User: The target is a MoaD/ThiS family protein from Shimia, and a 71-residue minibinder is the starting point.
Target sequence: MVDVTLWSSMRRFADGQETVSVAGNTVGEVLQNLVTSYPGLEPVIEDGASLAVNGEYAGDSLQMEIKEGDEVFLLQRVRGG
Starting binder sequence: SRRAILREALGSPGELAQMMRNNRSLLEFIKFMTGSDASPDELAVMIIRAAMAMPEDDFKDFITVHKRIAQ

A model of the two together, with the target as the first chain:
């Protein structure tokens, strides 16, 4: 299981949790399993959310490897102001 | 103040642009955050303006992740 820290604005879709645990060995798998476990995240993730893994921005690197114990953030882009 | 926190964490616009030139992950993170593929100098101005305008909770999250990537 991989622990993912959610951006504050996303937490309402995960019962207010700051950190959630999902299965997955790659960026793409973790993103998919976040949607599977927390369907409310689907629009945010489909709109282009990304991960930061151990201080590295993953971007489109869906095959980037993730291991249990890695520091993982689900990122949200700046909304227009 | 938020401006003081930004200066401490991100540096001046020129310093931030140089950090992005020396750290690809940071550059790509800032491009993601702004939705822009501009130069590091332009991105630095854009992200600072955006960070001043963020809701407080988003601002705290941004600072946390920025510090982690910029290390």
């Amino acid at each position: 299981m991989v622990d993912v820290t959610l951006w504050s604005s996303m937490r309402r879709f995960a019962d207010g949790q700051e950190t959630v645990s999902v299965a997955g060995n790659t960026v793409g798998e973790v993103l998919q399993n976040l949607v599977t476990s927390y369907p409310g995240l689907e629009p945010v993730i489909e709109d282009g959310a990304s991960l930061a893994v151990n201080g590295e921005y993953a971007g489109d690197s869906l095959q980037m490897e993730i291991k249990e114990g890695d520091e993982v953030f689900l990122l949200q882009r700046v909304r227009g102001g | 103040s938020r401006r003081a926190i930004l200066r401490e964490a991100l540096g001046s616009p020129g310093e931030l642009a140089q950090m992005m030139r020396n750290n690809r992950s940071l550059l790509e993170f800032i491009k993601f955050m702004t939705g822009s593929d501009a130069s590091p100098d332009e991105l630095a101005v854009m992200i600072i303006r955006a960070a001043m305008a963020m809701p407080e909770d988003d601002f705290k999250d941004f600072i946390t992740v920025h510090k982690r990537i910029a290390q």
All structures and binding outcomes discussed here are computed by models; none has been measured in an experiment. Would I69→T be a gain or a loss for binding to the target?

Reply: A loss, by prediction. I69 is on the binder's helix 5, where its side chain rests against the target's G55. T69 instead hydrogen-bonds to the backbone of G55, while binder residues A50 and V65 lose their contacts with V78 and W7. Threonine is smaller and more polar, so the new bond probably doesn't repay the lost greasy contact.

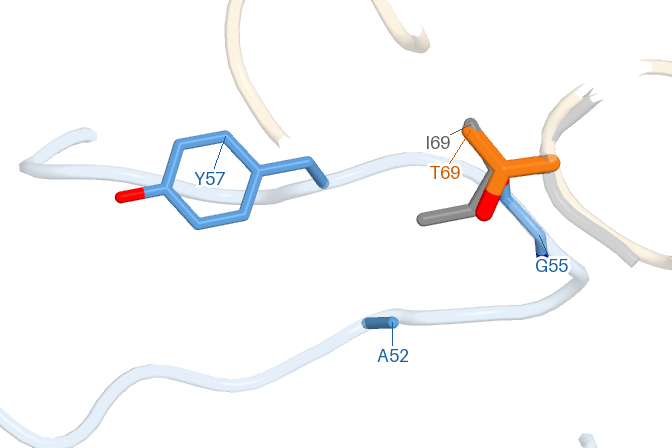
I69→T in close-up, with the old side chain gray, the new one orange and target residues A52, G55 and Y57 blue. Only one of the repeated predictions is pictured each time, with dashes for its possible hydrogen bonds; the text goes by what most predictions agree on, which may be fewer bonds.

User: From the same parent sequence, take F29→L + D58→I + I69→M. Is that expected to be affinity-enhancing or affinity-reducing?

Reply: Expected to be reducing. On helix 3, F29 lies against the target's Y57 and L75, and L29 keeps only L75. On helix 5, I58 gains contact with W7, which D58 only grazed, and M69 reaches E56 and Y57 as well as G55. A50 again loses V78. Leucine has no aromatic ring to offer Y57, which may contribute, but three swaps came together and none can be blamed alone.

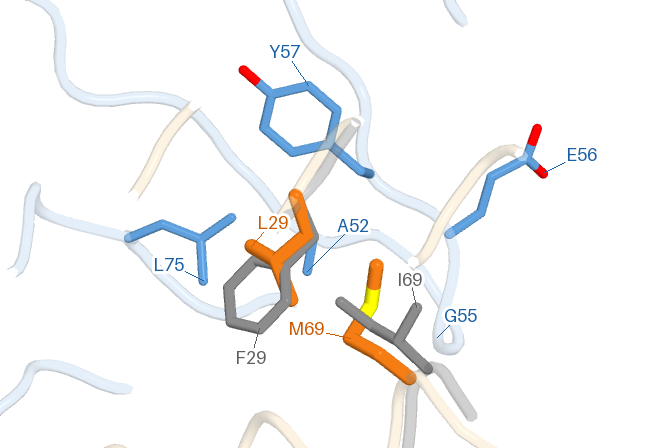
F29→L and I69→M in close-up, with target residues A52, G55, E56, Y57 and L75.

User: Still on the starting sequence, rank M33→L + D57→T + D61→R against the parent: which binds the target more strongly?

Reply: The parent is predicted to bind far more strongly. Its M33, on helix 3, touches W7 and V78 and shares a backbone-to-backbone hydrogen bond with V78. On helix 5, D57 rests on the target's S8, and D61 hydrogen-bonds to both the side chain and the backbone of S8 while also touching W7. The candidate's predicted placement is too uncertain to read new contacts from. D61→R reverses a charge where those bonds were held, a plausible part of the problem, though the swaps aren't separated.

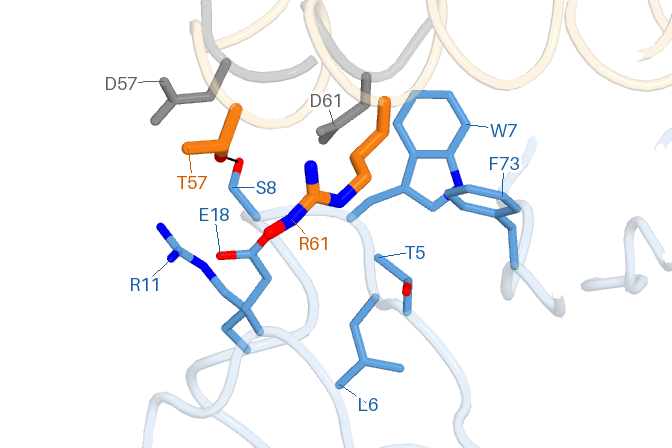
D57→T and D61→R in close-up, with target residues T5, L6, W7, S8, R11, E18 and F73.

User: Next is F32→W + D58→E, again on the starting sequence. Does this pair turn the binder into a better or a worse one?

Reply: A better binder, by prediction, so both swaps are carried forward. F32 sits mid-interface on helix 3, touching the target's G48, A49, S50, Y57, L75, Q76 and R77. W32 keeps nearly all of that and adds a side-chain hydrogen bond to the backbone of G48. E58 makes steadier contact with W7 than D58 did. Tryptophan is larger than phenylalanine and can hydrogen-bond, which likely suits this spot, but the pair doesn't show how much each swap gives.

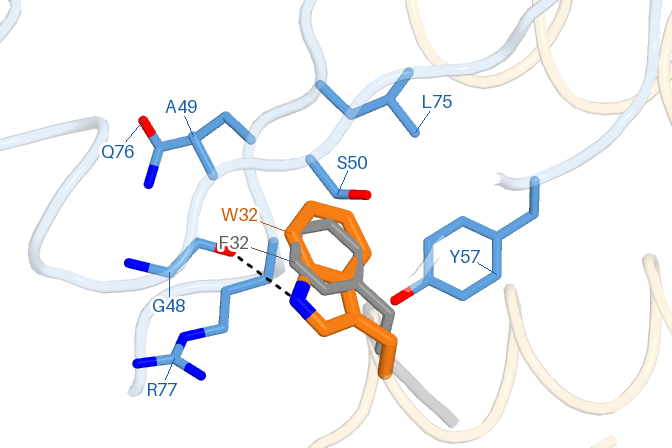
F32→W in close-up, with target residues G48, A49, S50, Y57, L75, Q76 and R77.

User: With W32 and E58 now in the parent sequence, is A53→V + M54→W + F62→Y an improvement for binding the target?

Reply: No, it's predicted to be on par, and the parent stays. V53, at the end of helix 4, only brushes the target's G81. In the loop that follows, W54 settles against V78, which M54 merely grazed. On helix 5, Y62 has a looser hold on W7 than F62 had. W32 gains a backbone hydrogen bond to R77 but leaves S50, and M33 loses both W7 and its backbone bond to V78. Gains and losses may roughly cancel.

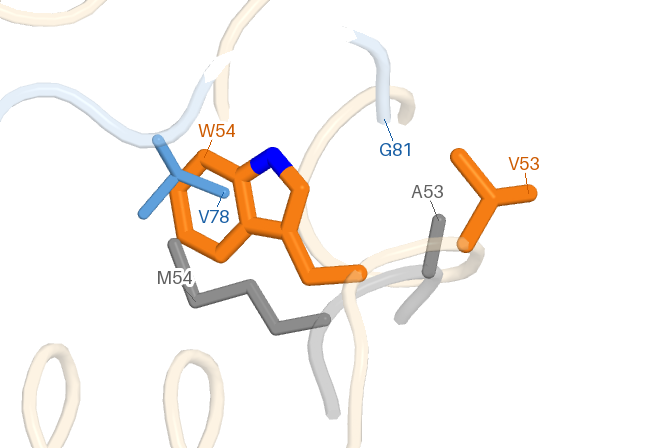
A53→V and M54→W in close-up, with target residues V78 and G81.

User: Take M54→W alone on that parent. Stronger binder, weaker binder, or no change?

Reply: No change is predicted, so M54 remains. W54 again contacts the target's V78 more firmly than M54 does, and binder residues E58 and D61 pick up V78 and S8. Against that, A50 loses V78, M33 loses its backbone bond there, and W32 gives up S50 while gaining a backbone bond to R77. The larger ring finds a surface, but the neighbors' losses may offset it.

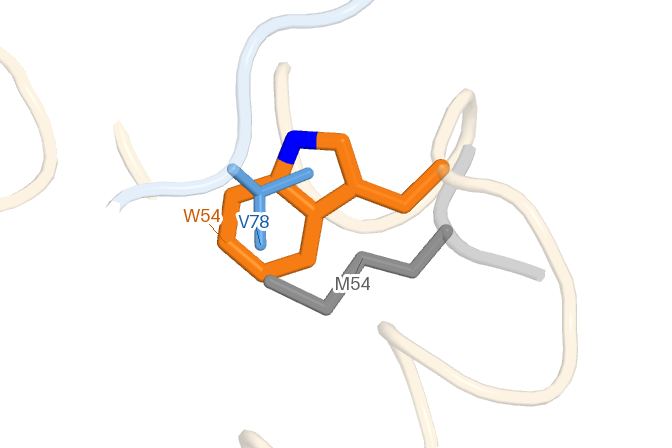
M54→W in close-up, with target residue V78.

User: What about M46→E + A53→V + E58→D on the same parent: a gain or a loss for binding?

Reply: A gain, by prediction, and all three are carried forward, which returns position 58 to its original aspartate. D58 now hydrogen-bonds to the target's W7 and touches V78, where E58 only lay against W7. E46 and V53, both on helix 4, have no steady target contact, like the residues they replace. Elsewhere, M54 gains V78 and W32 gains a backbone bond to R77, while M33 loses W7. The new bond from D58 may help, but the contacts don't reveal what E46 or V53 adds.

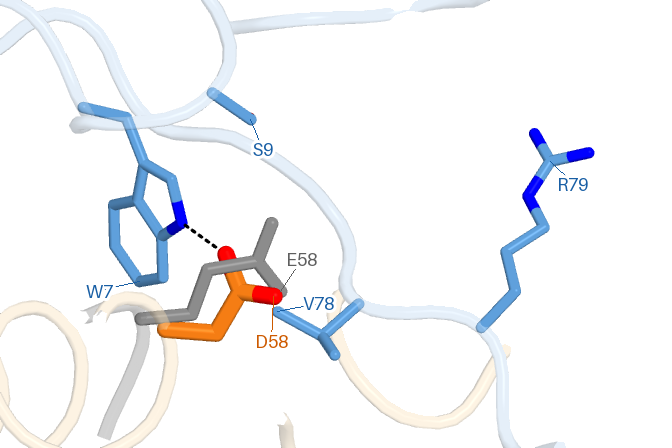
E58→D in close-up, with target residues W7, S9, V78 and R79.

User: Now, on the parent with E46, V53 and D58, is S25→I + R68→W expected to be affinity-enhancing or affinity-reducing?

Reply: Expected to be strongly reducing. S25 on helix 3 hydrogen-bonds to the backbone of the target's Y57, and R68 on helix 5 forms a salt bridge with E71. The candidate has no reliable predicted placement, so its contacts can't be compared. Still, isoleucine's side chain can't hydrogen-bond and tryptophan carries no charge to pair with E71. Either loss could matter; the pair doesn't say which.

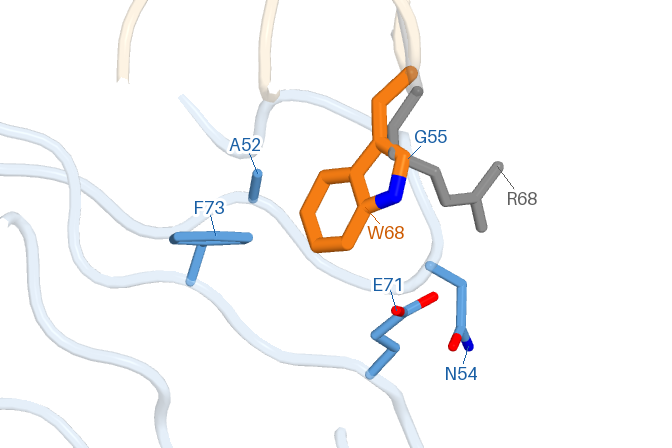
R68→W in close-up, with target residues A52, N54, G55, E71 and F73.

User: Rank E28→Q + F62→L + R68→L against that same parent: which binds more strongly?

Reply: The parent, by a large predicted margin. Q28 stays against the target's Y57 just as E28 did, on helix 3. On helix 5, L62 only skims W7, where F62 had a firm contact, and L68 touches G55 and E71 without a salt bridge. Leucine is uncharged, so E71 loses its partner, a likely cost, though the weaker hold on W7 arrives at the same time.

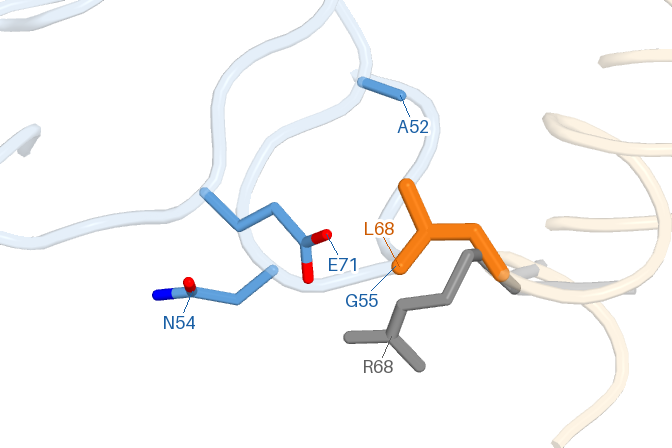
R68→L in close-up, with target residues A52, N54, G55 and E71.

User: And E28→F + F29→P + R68→Q, on the same parent: a better or a worse binder?

Reply: A much worse binder, by prediction. In the parent, E28 and F29 both contact the target's Y57, F29 also covers L75, and R68 pairs with E71. The candidate's placement isn't dependable enough to describe new contacts. Proline tends to disrupt a helix, and position 29 is within helix 3, so that swap is a reasonable suspect, alongside the lost charge at 68.

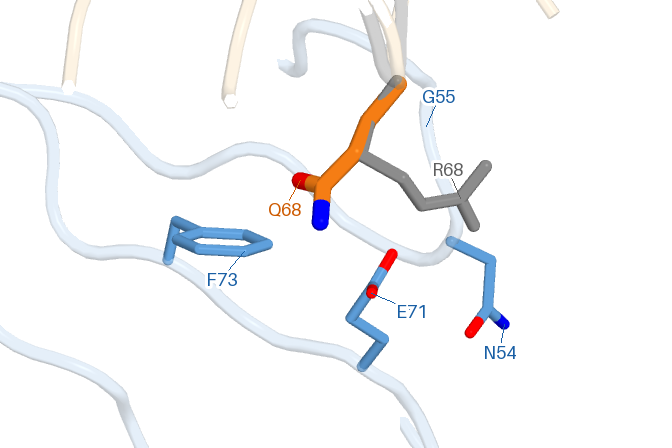
R68→Q in close-up, the variant laid onto the parent's pose, with target residues N54, G55, E71 and F73.

User: Is R2→K + L10→F + W32→Y an improvement over the parent sequence?

Reply: No, it's predicted to be a large step backward. Positions 2 and 10, on helix 1, have no steady target contact before or after. Y32 keeps a hydrogen bond to the backbone of the target's G48 and still touches A49, Y57, L75, Q76 and R77. M33 and I69 gain W7 and G55, but D58 loses both W7 and V78. Tyrosine is smaller than tryptophan, yet the contacts don't account for so large a drop.

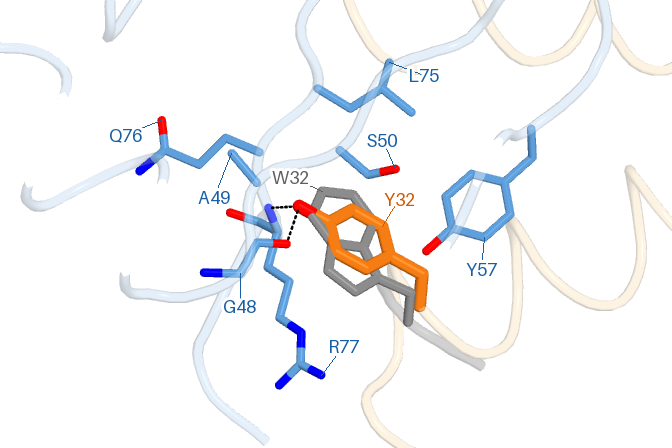
W32→Y in close-up, with target residues G48, A49, S50, Y57, L75, Q76 and R77.

User: Sort E28→D + D58→N + R68→F, on the same parent: stronger binder, weaker binder, or no change?

Reply: Weaker, and by a wide predicted margin. D28 still touches the target's Y57. N58 loses the hydrogen bond to W7 and the contact with V78, and F62 lets go of W7 too. F68 spreads over A52, V53, N54, G55, E71 and F73, more neighbors than R68 had, but it can't form the salt bridge with E71. Extra greasy contact doesn't rescue this combination, though no single swap is isolated.

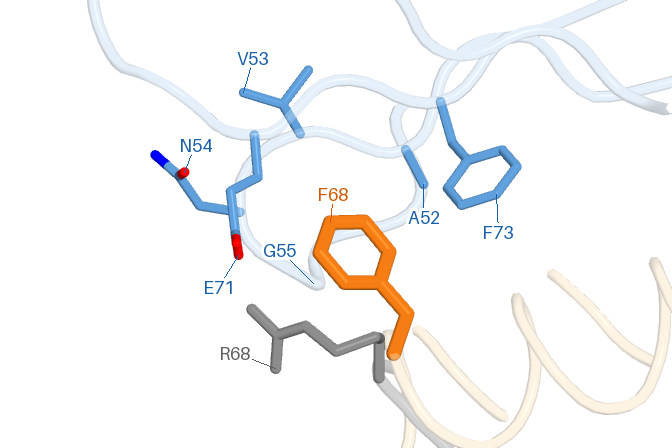
R68→F in close-up, with target residues A52, V53, N54, G55, E71 and F73.

User: Would F29→Y alone be a gain or a loss on that parent?

Reply: A large loss, by prediction. Y29 still touches the target's Y57 and L75, exactly as F29 does. M33, I47 and A50 even gain contacts with V78, while D58 loses its bond to W7 and its contact with V78. The added hydroxyl makes the ring more polar, which may sit poorly beside L75, but the contact changes alone don't explain the size of the drop.

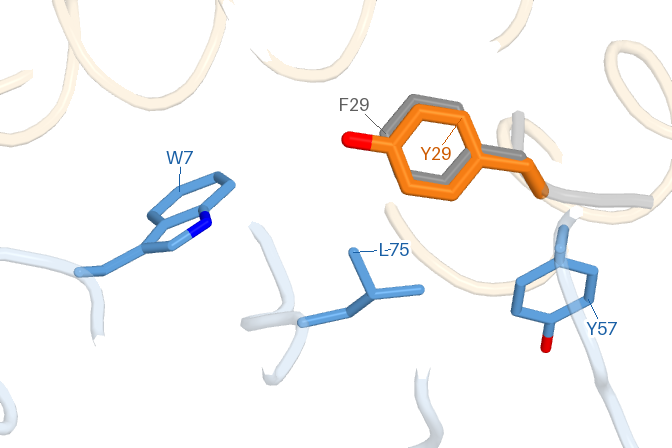
F29→Y in close-up, with target residues W7, Y57 and L75.

User: Is W32→F, alone on the same parent, expected to be affinity-enhancing or affinity-reducing?

Reply: Expected to be reducing. F32 still rests on the target's A49, Y57, L75, Q76 and R77, but the side-chain bond to the backbone of G48 is gone, as is position 32's own backbone bond to R77. M33 and I69 gain W7 and G55 without making up the difference. Phenylalanine is smaller and its side chain can't hydrogen-bond, the likeliest reason tryptophan is preferred here.

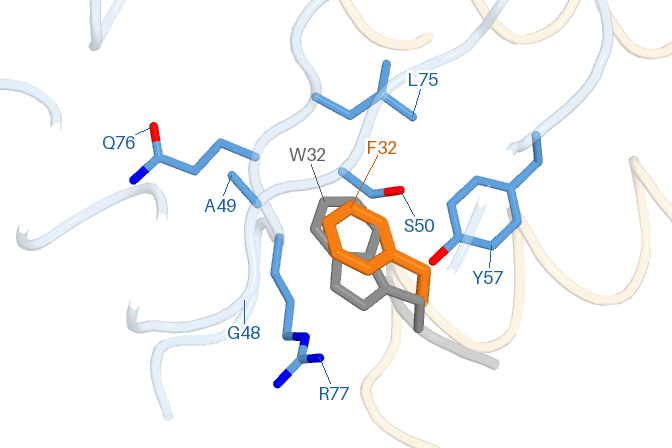
W32→F in close-up, with target residues G48, A49, S50, Y57, L75, Q76 and R77.

User: Rank F62→Y against the parent: which binds the target more strongly?

Reply: Neither; they look equivalent in the predictions, and F62 stays. Y62 lies against the target's W7 as F62 does. Both side chains are aromatic and similar in size, so the spot apparently tolerates the extra hydroxyl.

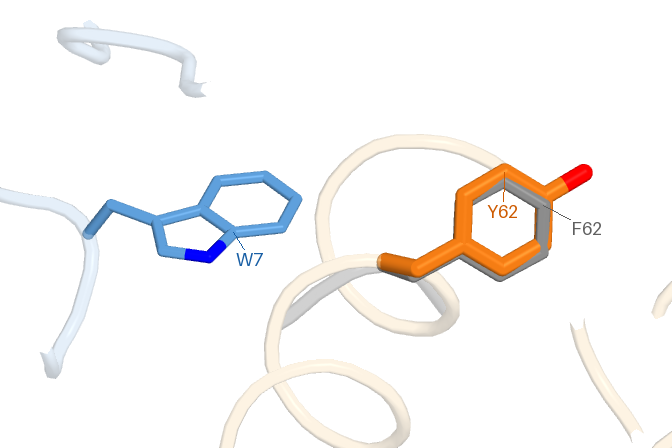
F62→Y in close-up, with target residue W7.

User: Try M54→W again, now that the parent has E46, V53 and D58. A better or a worse binder?

Reply: A better binder, by prediction, and W54 is carried forward. Both M54 and W54 touch the target's V78 in this background. M33 gains R77, while W32 leaves A49. Tryptophan offers a larger nonpolar surface, which may help, but the contacts don't show why the same swap was neutral on the earlier parent.

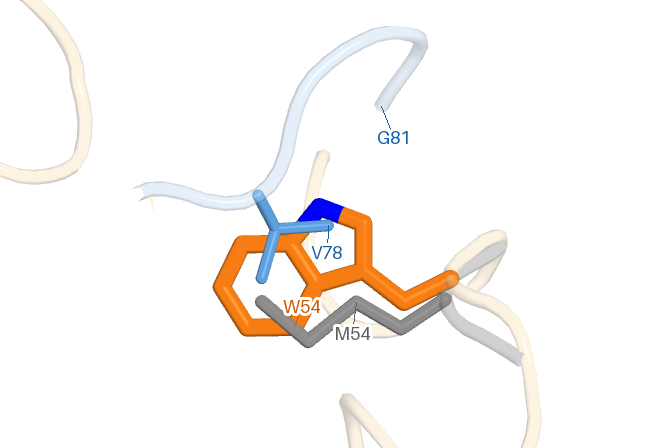
M54→W in close-up, with target residues V78 and G81.

User: With W54 in the parent sequence, is F29→Y + F62→M an improvement?

Reply: No, it's predicted to be a large step backward. Y29 keeps the target's Y57 and L75, and M62 keeps W7, so the listed contacts don't explain the result. F29→Y alone was also predicted to be far worse on the previous parent, so its added polarity is a plausible cause; what M62 contributes is unclear.

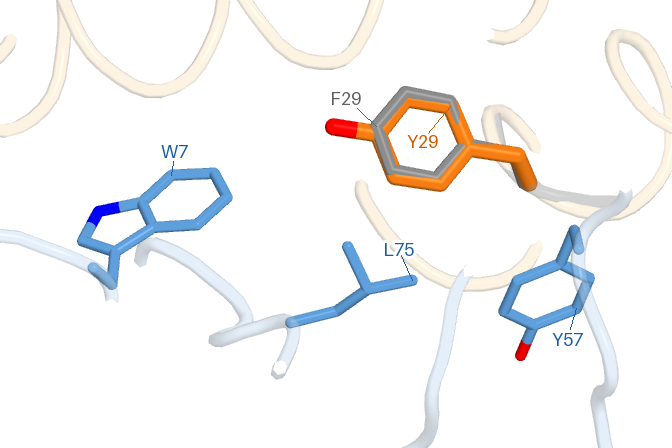
F29→Y in close-up, with target residues W7, Y57 and L75.

User: Sort P55→A + D61→Q + R68→Q on this parent: stronger, weaker, or no change?

Reply: Much weaker, by prediction. Q61 keeps the target's W7 but loses S8 and both hydrogen bonds to it. Q68 bonds to E71 and to the backbone of G55, yet the salt bridge is gone. In the loop, A55 grazes S8 where P55 grazed V78. D57 gains a salt bridge with R11, but S25 loses its bond to Y57's backbone. Glutamine is polar but uncharged, so it can't replace either charge, a likely factor in this combined result.

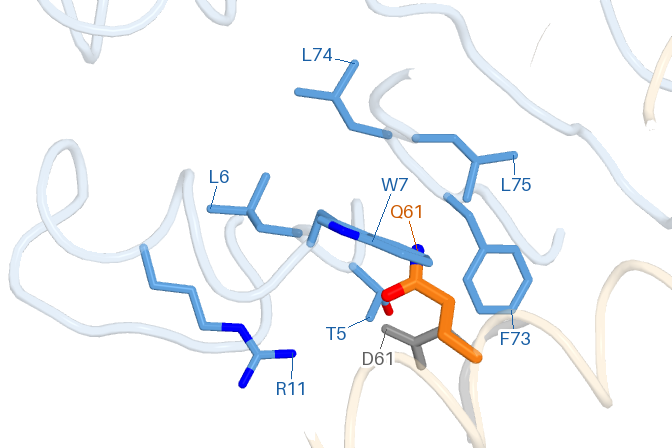
D61→Q in close-up, the old binder laid onto the new pose, with target residues T5, L6, W7, R11, F73, L74 and L75.

User: Which sequence comes out best, and how does it compare with the start?

Reply: The parent with W54 is the best, predicted to bind far more strongly than the starting sequence. It differs by F32→W + M46→E + A53→V + M54→W, and D58 is the original residue.
Final binder sequence: SRRAILREALGSPGELAQMMRNNRSLLEFIKWMTGSDASPDELAVEIIRAAMVWPEDDFKDFITVHKRIAQ

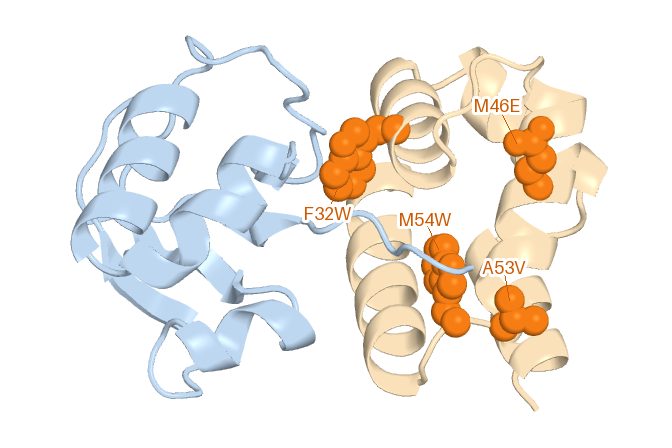
The whole final complex, with the target pale blue, the binder pale orange and the side chains that differ from the start as orange spheres.

User: So what does this target want from a binder?

Reply: The predictions favor a large aromatic core on helix 3, ringed by well-placed polar and charged groups. Position 32 wants tryptophan, over the target's Y57, L75, Q76 and R77 and bonded to G48; phenylalanine alone is worse there. Position 29 wants phenylalanine against Y57 and L75, and even tyrosine costs a lot.

On helix 5, position 62 wants an aromatic ring against W7, with phenylalanine and tyrosine equivalent. Position 69 favors a greasy isoleucine near G55 over threonine. In the loop, tryptophan at 54 meets V78, with a benefit that depends on the background.

Other lessons are less certain because the swaps came in groups. Keeping R68 to pair with E71 looks wise, since every candidate that replaced it fared far worse. Keeping D61 for S8 and S25 for the backbone of Y57 is also favored. At 58, aspartate and glutamate both appear in improved designs, so an acid is the safer choice there. What E46 and V53 contribute remains unresolved.

The predictions advise against trading the charges at 61 and 68 for neutral or opposite ones, adding polarity at 29, or shrinking the ring at 32. They also warn against counting contacts alone: several candidates kept or widened theirs and were still predicted to bind far less well.